# Nanobody designs against a Hydroidolina TNF alpha-induced protein 8-like protein

Target, tumor necrosis factor alpha-induced protein 8-like protein: MSEDAELQSKTLAMRIQGKIASKMSTKGLAKQVVDGPTSDLIDDCYKIAKIYLGNKKDAEKVMKNMIKIVVKVAILSRNSVFSDDELILVRDFQKKFKTIAKTIISFYEVDFTFDAEYMIKIMGESKELLKKSVKNHLTEKSLNRIDSVYTVYSNEALLSDAFTPDSKYRSHLGNIVKGLNTLIEQGEL

Starting nanobody, numbered sequentially along the chain: EVQLQESGGGLVQAGGSLRLSCAASGSLVSTLSMGWYRQAPGKQREVVAVILPDGYTMYVDSVKGRFTISRDNAKNTVYLQMNSLKPEDTAVYYCNVFVLLSRVGDEWGKGTLVTVSS

All structures and binding outcomes here are computer predictions rather than measurements.

Design 1. The binder changes Y to H at position 56 (CDR2) and L to G at position 100 (CDR3). In the parent, the starting nanobody, Y56 hydrogen-bonds to target D115 and lies against D115 and Y118, while L100 rests on the target helix at K102, I105 and S106. For this variant, predicted affinity declines. H56 keeps the hydrogen bond and the Y118 contact, but G100 only grazes target I105 and E109. The pose shifts: binder M58 leaves target S106 and F107, and binder D61 loses its hydrogen bond to target T113. New contacts elsewhere apparently fail to compensate.

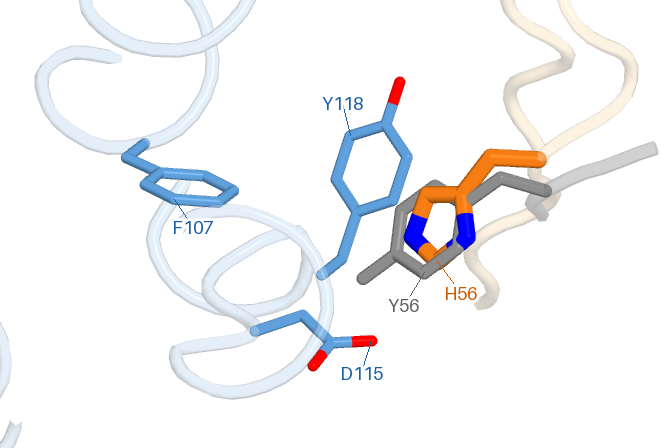
Y to H at position 56, with the old side chain gray, the new one orange and target F107, D115 and Y118 blue. Only one of the repeated predictions is pictured each time, with dashes for its possible hydrogen bonds; only those that persist from model to model count as bonds in the text.

Design 2. Y to H at position 56, beside target D115 and Y118, is paired with D to E at position 106, a binder CDR3 residue with no steady target contact. Predicted binding is far down against the parent. No reliable pose emerges, so contacts cannot explain why two fairly conservative substitutions cost so much.

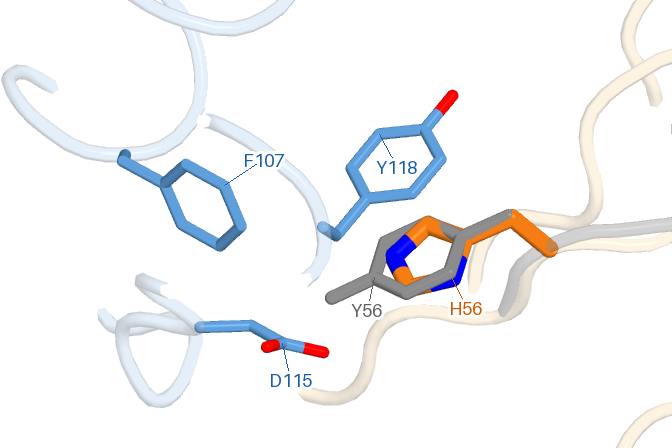
Y to H at position 56, overlaid on the parent's pose near target F107, D115 and Y118.

Design 3. The substitutions are Y to G at position 56 and L to G at position 101. They remove the ring that meets target D115 and Y118 and the CDR3 side chain that touches target E109 and N181. The variant shows a large loss of predicted affinity, and its placement is uncertain. Stripping contacts from both loops at once may leave too little to hold it.

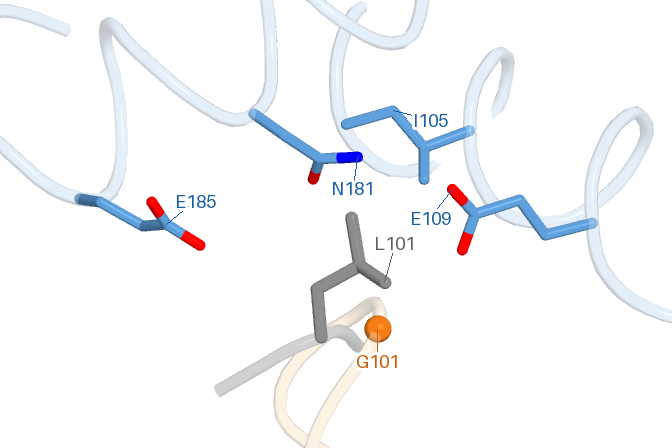
L to G at position 101, overlaid on the parent's pose near target I105, E109, N181 and E185.

Design 4. CDR2 takes Y to F at position 56 and M to F at position 58. Y56 hydrogen-bonds to target D115, and M58 lies across target S106, F107 and F112. From what the model says, the pair likely diminishes binding greatly, leaving no dependable pose. F56 has no polar group to offer D115, and a rigid ring at 58 may not fit where flexible methionine does. Either could be responsible.

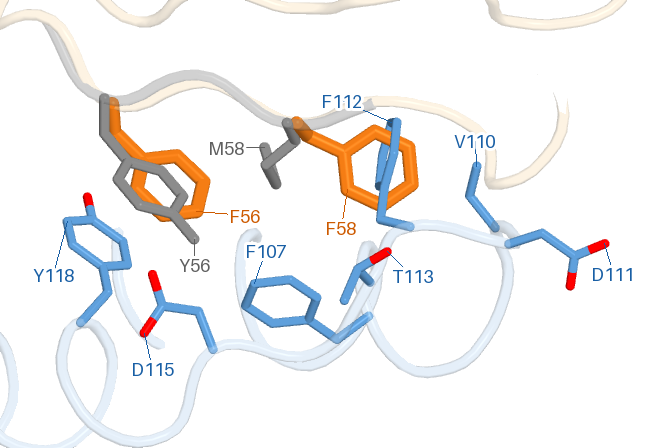
Y to F at position 56 and M to F at position 58, overlaid on the parent's pose near target F107, F112, D115 and Y118.

Design 5. D to H at position 54 replaces a CDR2 hydrogen-bond partner of target Y118, and L to F at position 101 enlarges the side chain against target E109 and N181. Were the binder to take on both, the predicted result would be a severe loss of binding. The model cannot place this variant with confidence. Losing the carboxylate and crowding the target helix are both plausible causes.

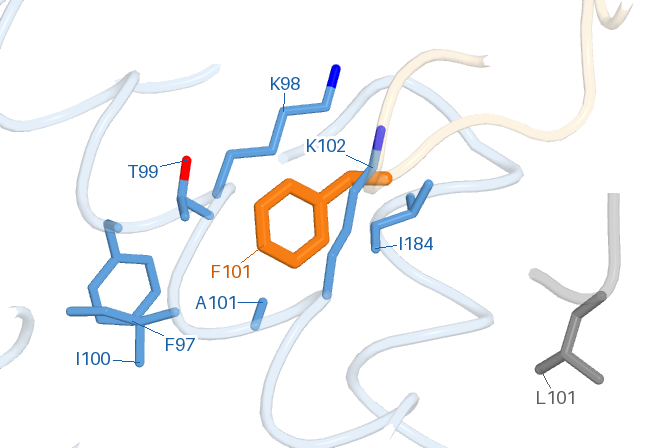
L to F at position 101, overlaid on the parent's pose near target K98, K102 and I184.

Design 6. Y to H at position 56 comes with L to D at position 100, altering the contacts with target D115 and Y118 and with target K102, I105 and S106. For this variant, predicted affinity falls steeply and the pose is unresolved. The drop exceeds that of design 1, which differs only in having G100. Aspartate therefore looks worse here than no side chain, perhaps because its charge sits poorly against I105 despite the nearby K102.

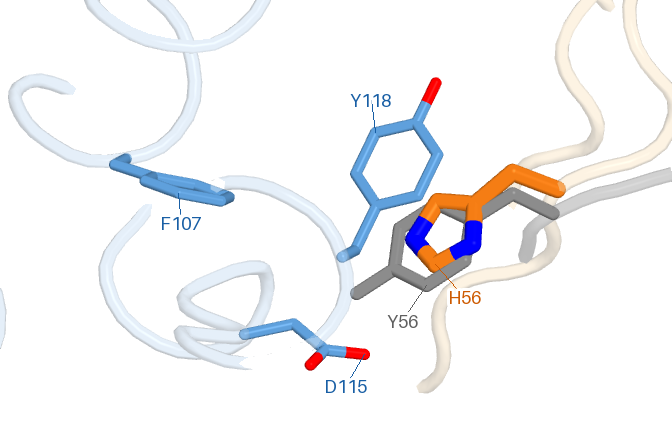
Y to H at position 56, near target F107, D115 and Y118.

Design 7. The binder changes D to V at position 54 and Y to H at position 59, both in CDR2. D54 hydrogen-bonds to target Y118, while Y59 only brushes the target loop at D111, F112 and T113. Predicted binding is far below the parent's, with no trustworthy pose. Valine's side chain cannot hydrogen-bond to Y118. Together with design 5, this suggests that D54 matters, though neither design changes it alone.

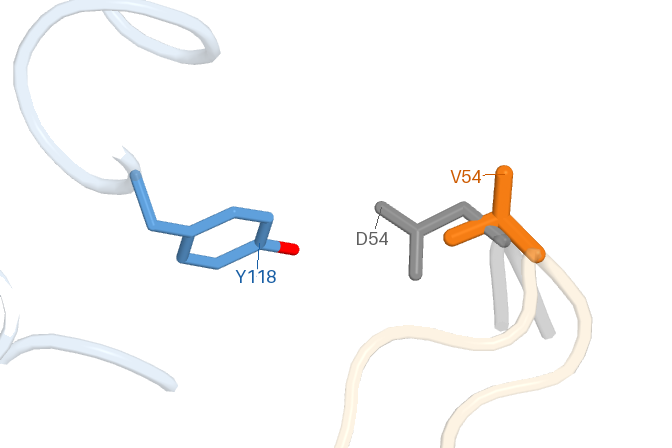
D to V at position 54, overlaid on the parent's pose near target Y118.

Design 8. CDR3 takes L to G at position 100, removing the side chain on target K102, I105 and S106, and V to T at position 104, which has no steady target contact. Predicted affinity is about level with the parent, which is retained. G100 only skims target I105 and E109, and T104 stays uninvolved. However, binder V47 gains contact with target F112, binder F98 reaches target S106, and the binder's L101 backbone hydrogen-bonds to target E109. These gains may offset the missing leucine.

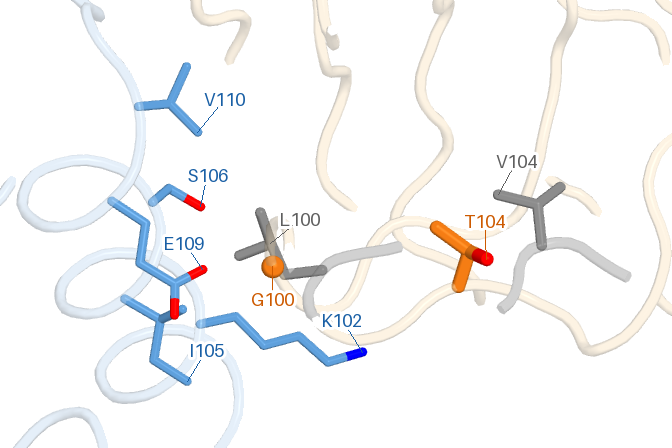
L to G at position 100 and V to T at position 104, near target K102, I105, S106, E109 and V110.

Design 9. L to Y at position 52 alters a CDR2 contact with target Y118, and L to R at position 100 alters the contact with target K102, I105 and S106. According to the model, the pair likely weakens binding sharply, and no clear pose forms. Both replacements are bulkier, and arginine would bring a positive charge near target K102, but their effects cannot be separated.

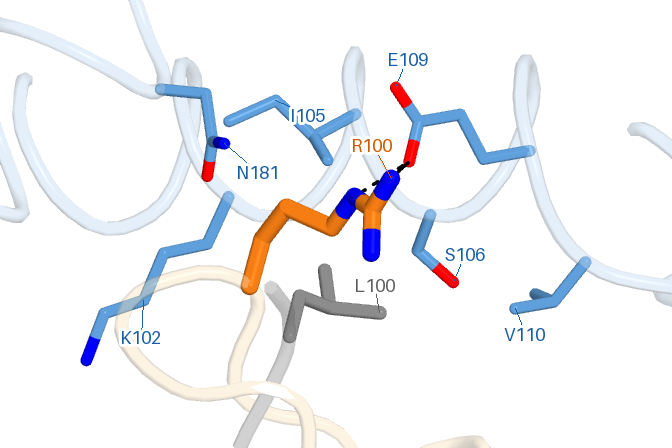
L to R at position 100, near target K102, I105, S106, E109, V110 and N181.

Design 10. Y to F at position 56 removes the hydroxyl from the residue bonded to target D115, and L to I at position 100 reshapes the side chain on target K102, I105 and S106. Were the binder to adopt both, it would be expected to lose much of its binding. No pose is reliable enough to show why. The missing polar group may matter, or isoleucine's branch near the backbone may obstruct the approach to the helix.

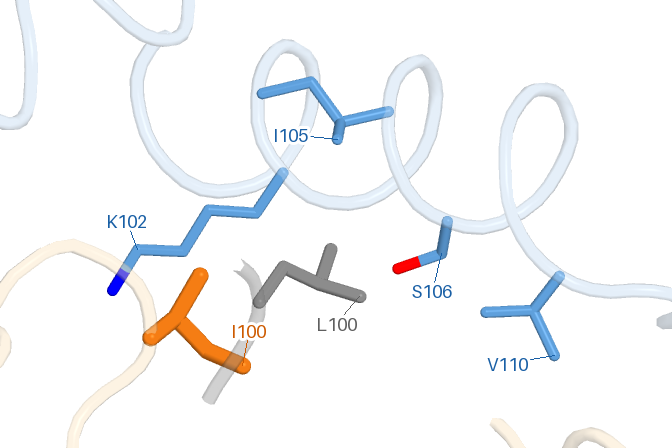
L to I at position 100, overlaid on the parent's pose near target K102, I105, S106 and V110.

Design 11. The substitutions are Y to K at position 56, facing target D115 and Y118, and L to I at position 101, facing target E109 and N181. For this variant, predicted affinity drops heavily and the binder has no settled placement. Lysine could in principle pair with D115, but it offers no ring to Y118. The branched I101 may also contribute.

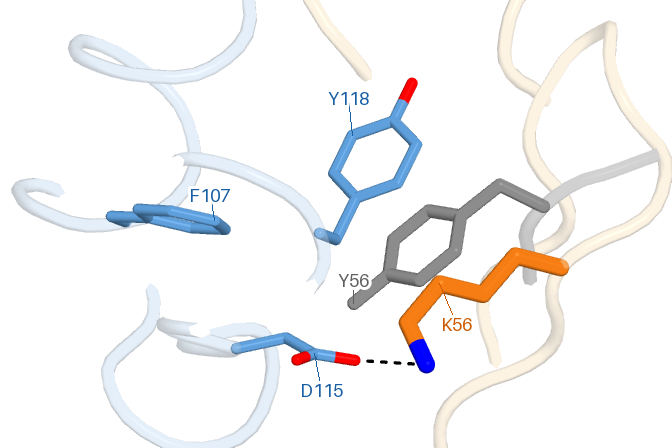
Y to K at position 56, near target F107, D115 and Y118.

Design 12. CDR3 changes L to G at position 101 and V to G at position 104. L101 lies against target E109 and N181, while V104 has no steady partner. Predicted binding is up against the parent, and this design becomes the new parent. G101 lightly touches target I105, S106, E109 and V110, G104 makes no steady contact, and binder V47 gains target F112. The glycines may let the loop settle more comfortably along the helix, though neither earns the credit alone. Since G101 is tolerated here, G56 becomes the stronger suspect in design 3.

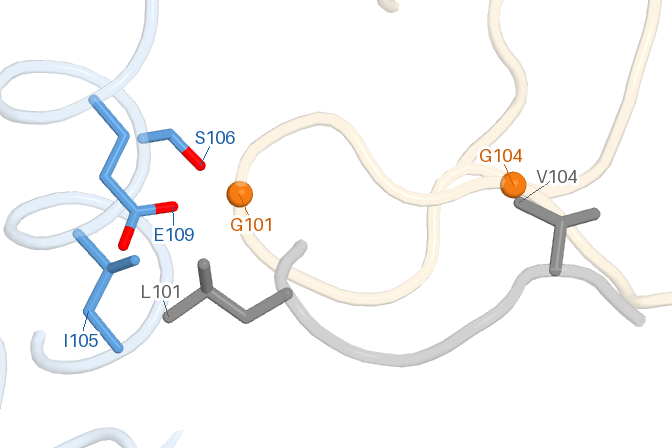
L to G at position 101 and V to G at position 104, with the earlier binder overlaid on the variant's pose near target I105, S106 and E109.

Design 13. The binder takes M to Y at position 58 and L to V at position 100. In the current parent, M58 touches target F107 and F112, and L100 touches target K102, I105 and I184. The variant suffers a large predicted affinity loss and has no credible pose. This echoes design 4, with a ring at 58, and design 10, with a beta-branched residue at 100, so either feature may fit poorly.

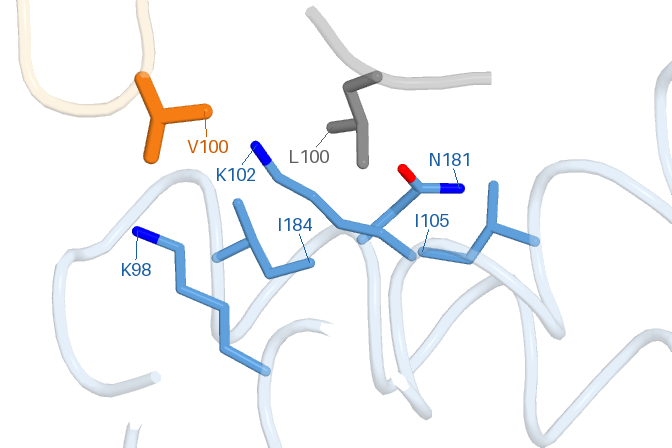
L to V at position 100, overlaid on the parent's pose near target K98, K102, I105, N181 and I184.

Design 14. CDR2 changes Y to V at position 56 and Y to L at position 59. Y56 still meets target D115 and Y118, and Y59 now forms a backbone-to-backbone hydrogen bond with target T113. The model indicates that the pair likely reduces binding greatly, with the pose left uncertain. Valine offers neither a ring nor a polar group. Leucine could still make the backbone bond, but might alter how that stretch sits.

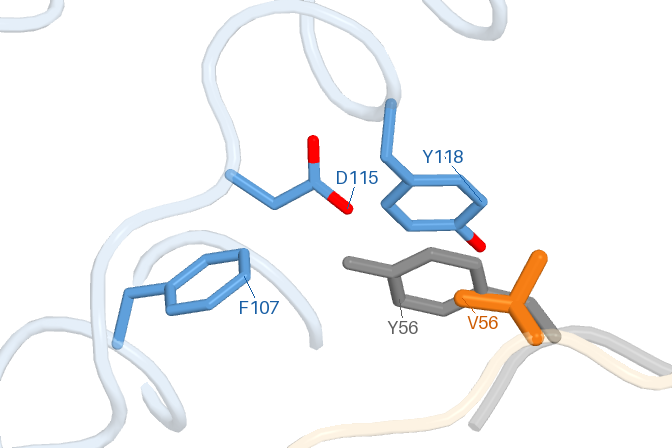
Y to V at position 56, near target F107, D115 and Y118.

Design 15. Y to H at position 56 and L to G at position 100, the pair from design 1, now enter the parent carrying G101 and G104. Y56 contacts target D115 and Y118, and L100 contacts target K102, I105 and I184. With both substitutions, the predicted result is an improvement in binding, and this design becomes the parent. H56 stays against Y118 without the D115 hydrogen bond, and G100 only brushes target K102, I105 and S106. Binder D54 adds packing against Y118 and the G101 backbone hydrogen-bonds to S106, although binder F98 loses its firm contact with target F112. Adjacent glycines may let the backbone reach the helix, which could explain why the same pair fares differently with L101 and V104 present.

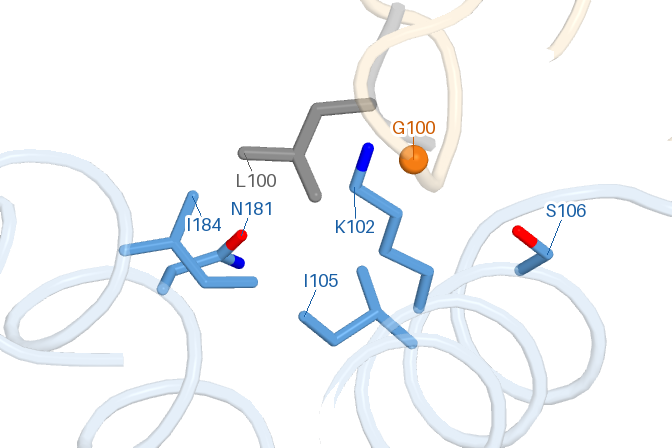
L to G at position 100, near target K102, I105, S106, N181 and I184.

Design 16. CDR3 takes F to M at position 98 and G to I at position 101. F98 only lightly meets target K102, S106 and F112, while G101 makes the backbone hydrogen bond to S106. For this variant, predicted affinity declines steeply. M98 merely grazes S106, and I101 lies against target I105, E109 and N181. The bond to S106 is gone, as is the backbone bond between binder Y59 and target T113. The added hydrophobic contact appears not to repay those losses.

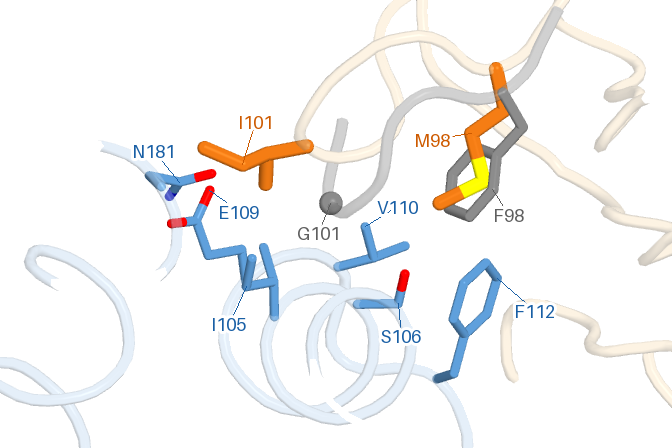
G to I at position 101 and F to M at position 98, near target I105, S106, E109, V110, F112 and N181.

Design 17. The substitutions are G to M at position 101, which bonds to target S106, and S to I at position 102, a CDR3 residue that just touches target E109 and V110. Predicted binding is far down against the parent. M101 rests on E109 without the S106 bond, and I102 only skims V110. Binder F98 regains target F112, but binder D54 loses its packing on target Y118. As in design 16, a side chain at 101 may hold the backbone off the helix, though the second substitution could share the blame.

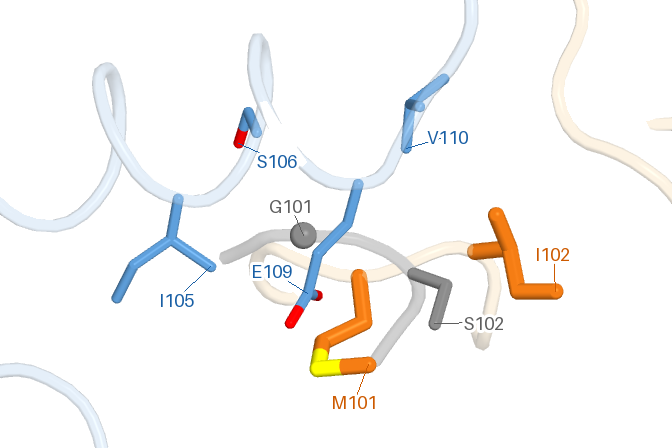
G to M at position 101 and S to I at position 102, near target I105, S106, E109 and V110.

Design 15 is the best overall, with a confidently modelled interface and far better predicted binding than the start. It carries Y to H at position 56, L to G at positions 100 and 101, and V to G at position 104.

Final sequence: EVQLQESGGGLVQAGGSLRLSCAASGSLVSTLSMGWYRQAPGKQREVVAVILPDGHTMYVDSVKGRFTISRDNAKNTVYLQMNSLKPEDTAVYYCNVFVGGSRGGDEWGKGTLVTVSS

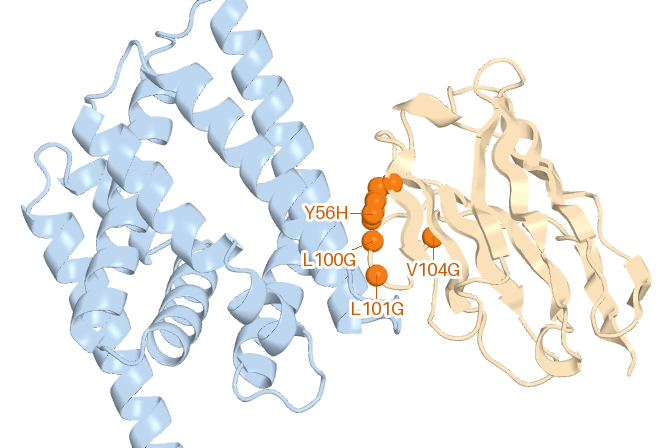
The final complex, with the target pale blue, the binder pale orange and the side chains that differ from the start as orange spheres.

The predictions favor a binder that covers the target's V110 to T113 loop with moderately sized hydrophobic side chains. Binder V47, V50, M58 and V60 gather around target F112, with M58 also reaching F107. Binder Y59 and D61 add backbone hydrogen bonds to target T113 and D111, and D61 also bonds to T113, although its charge lies close to the like charge of D111. At target Y118, the favored arrangement is L52 for packing, D54 for a hydrogen bond and a polar ring at 56, either tyrosine or, with the glycine-rich CDR3, histidine. A hydrogen bond to target D115 is not essential.

Along the target's K102 to E109 helix, the predictions favor close backbone contact over bulk: glycines at binder positions 100 and 101, accompanied by G104, with G101 bonding to target S106. Binder R103 adds a salt bridge to target E185. They disfavor rings at 58, replacing D54, nonpolar or ringless residues at 56, charged or beta-branched residues at 100, and restoring a large side chain at 101. Every design changes two positions, so these preferences are inferences, and they can depend on the rest of the binder.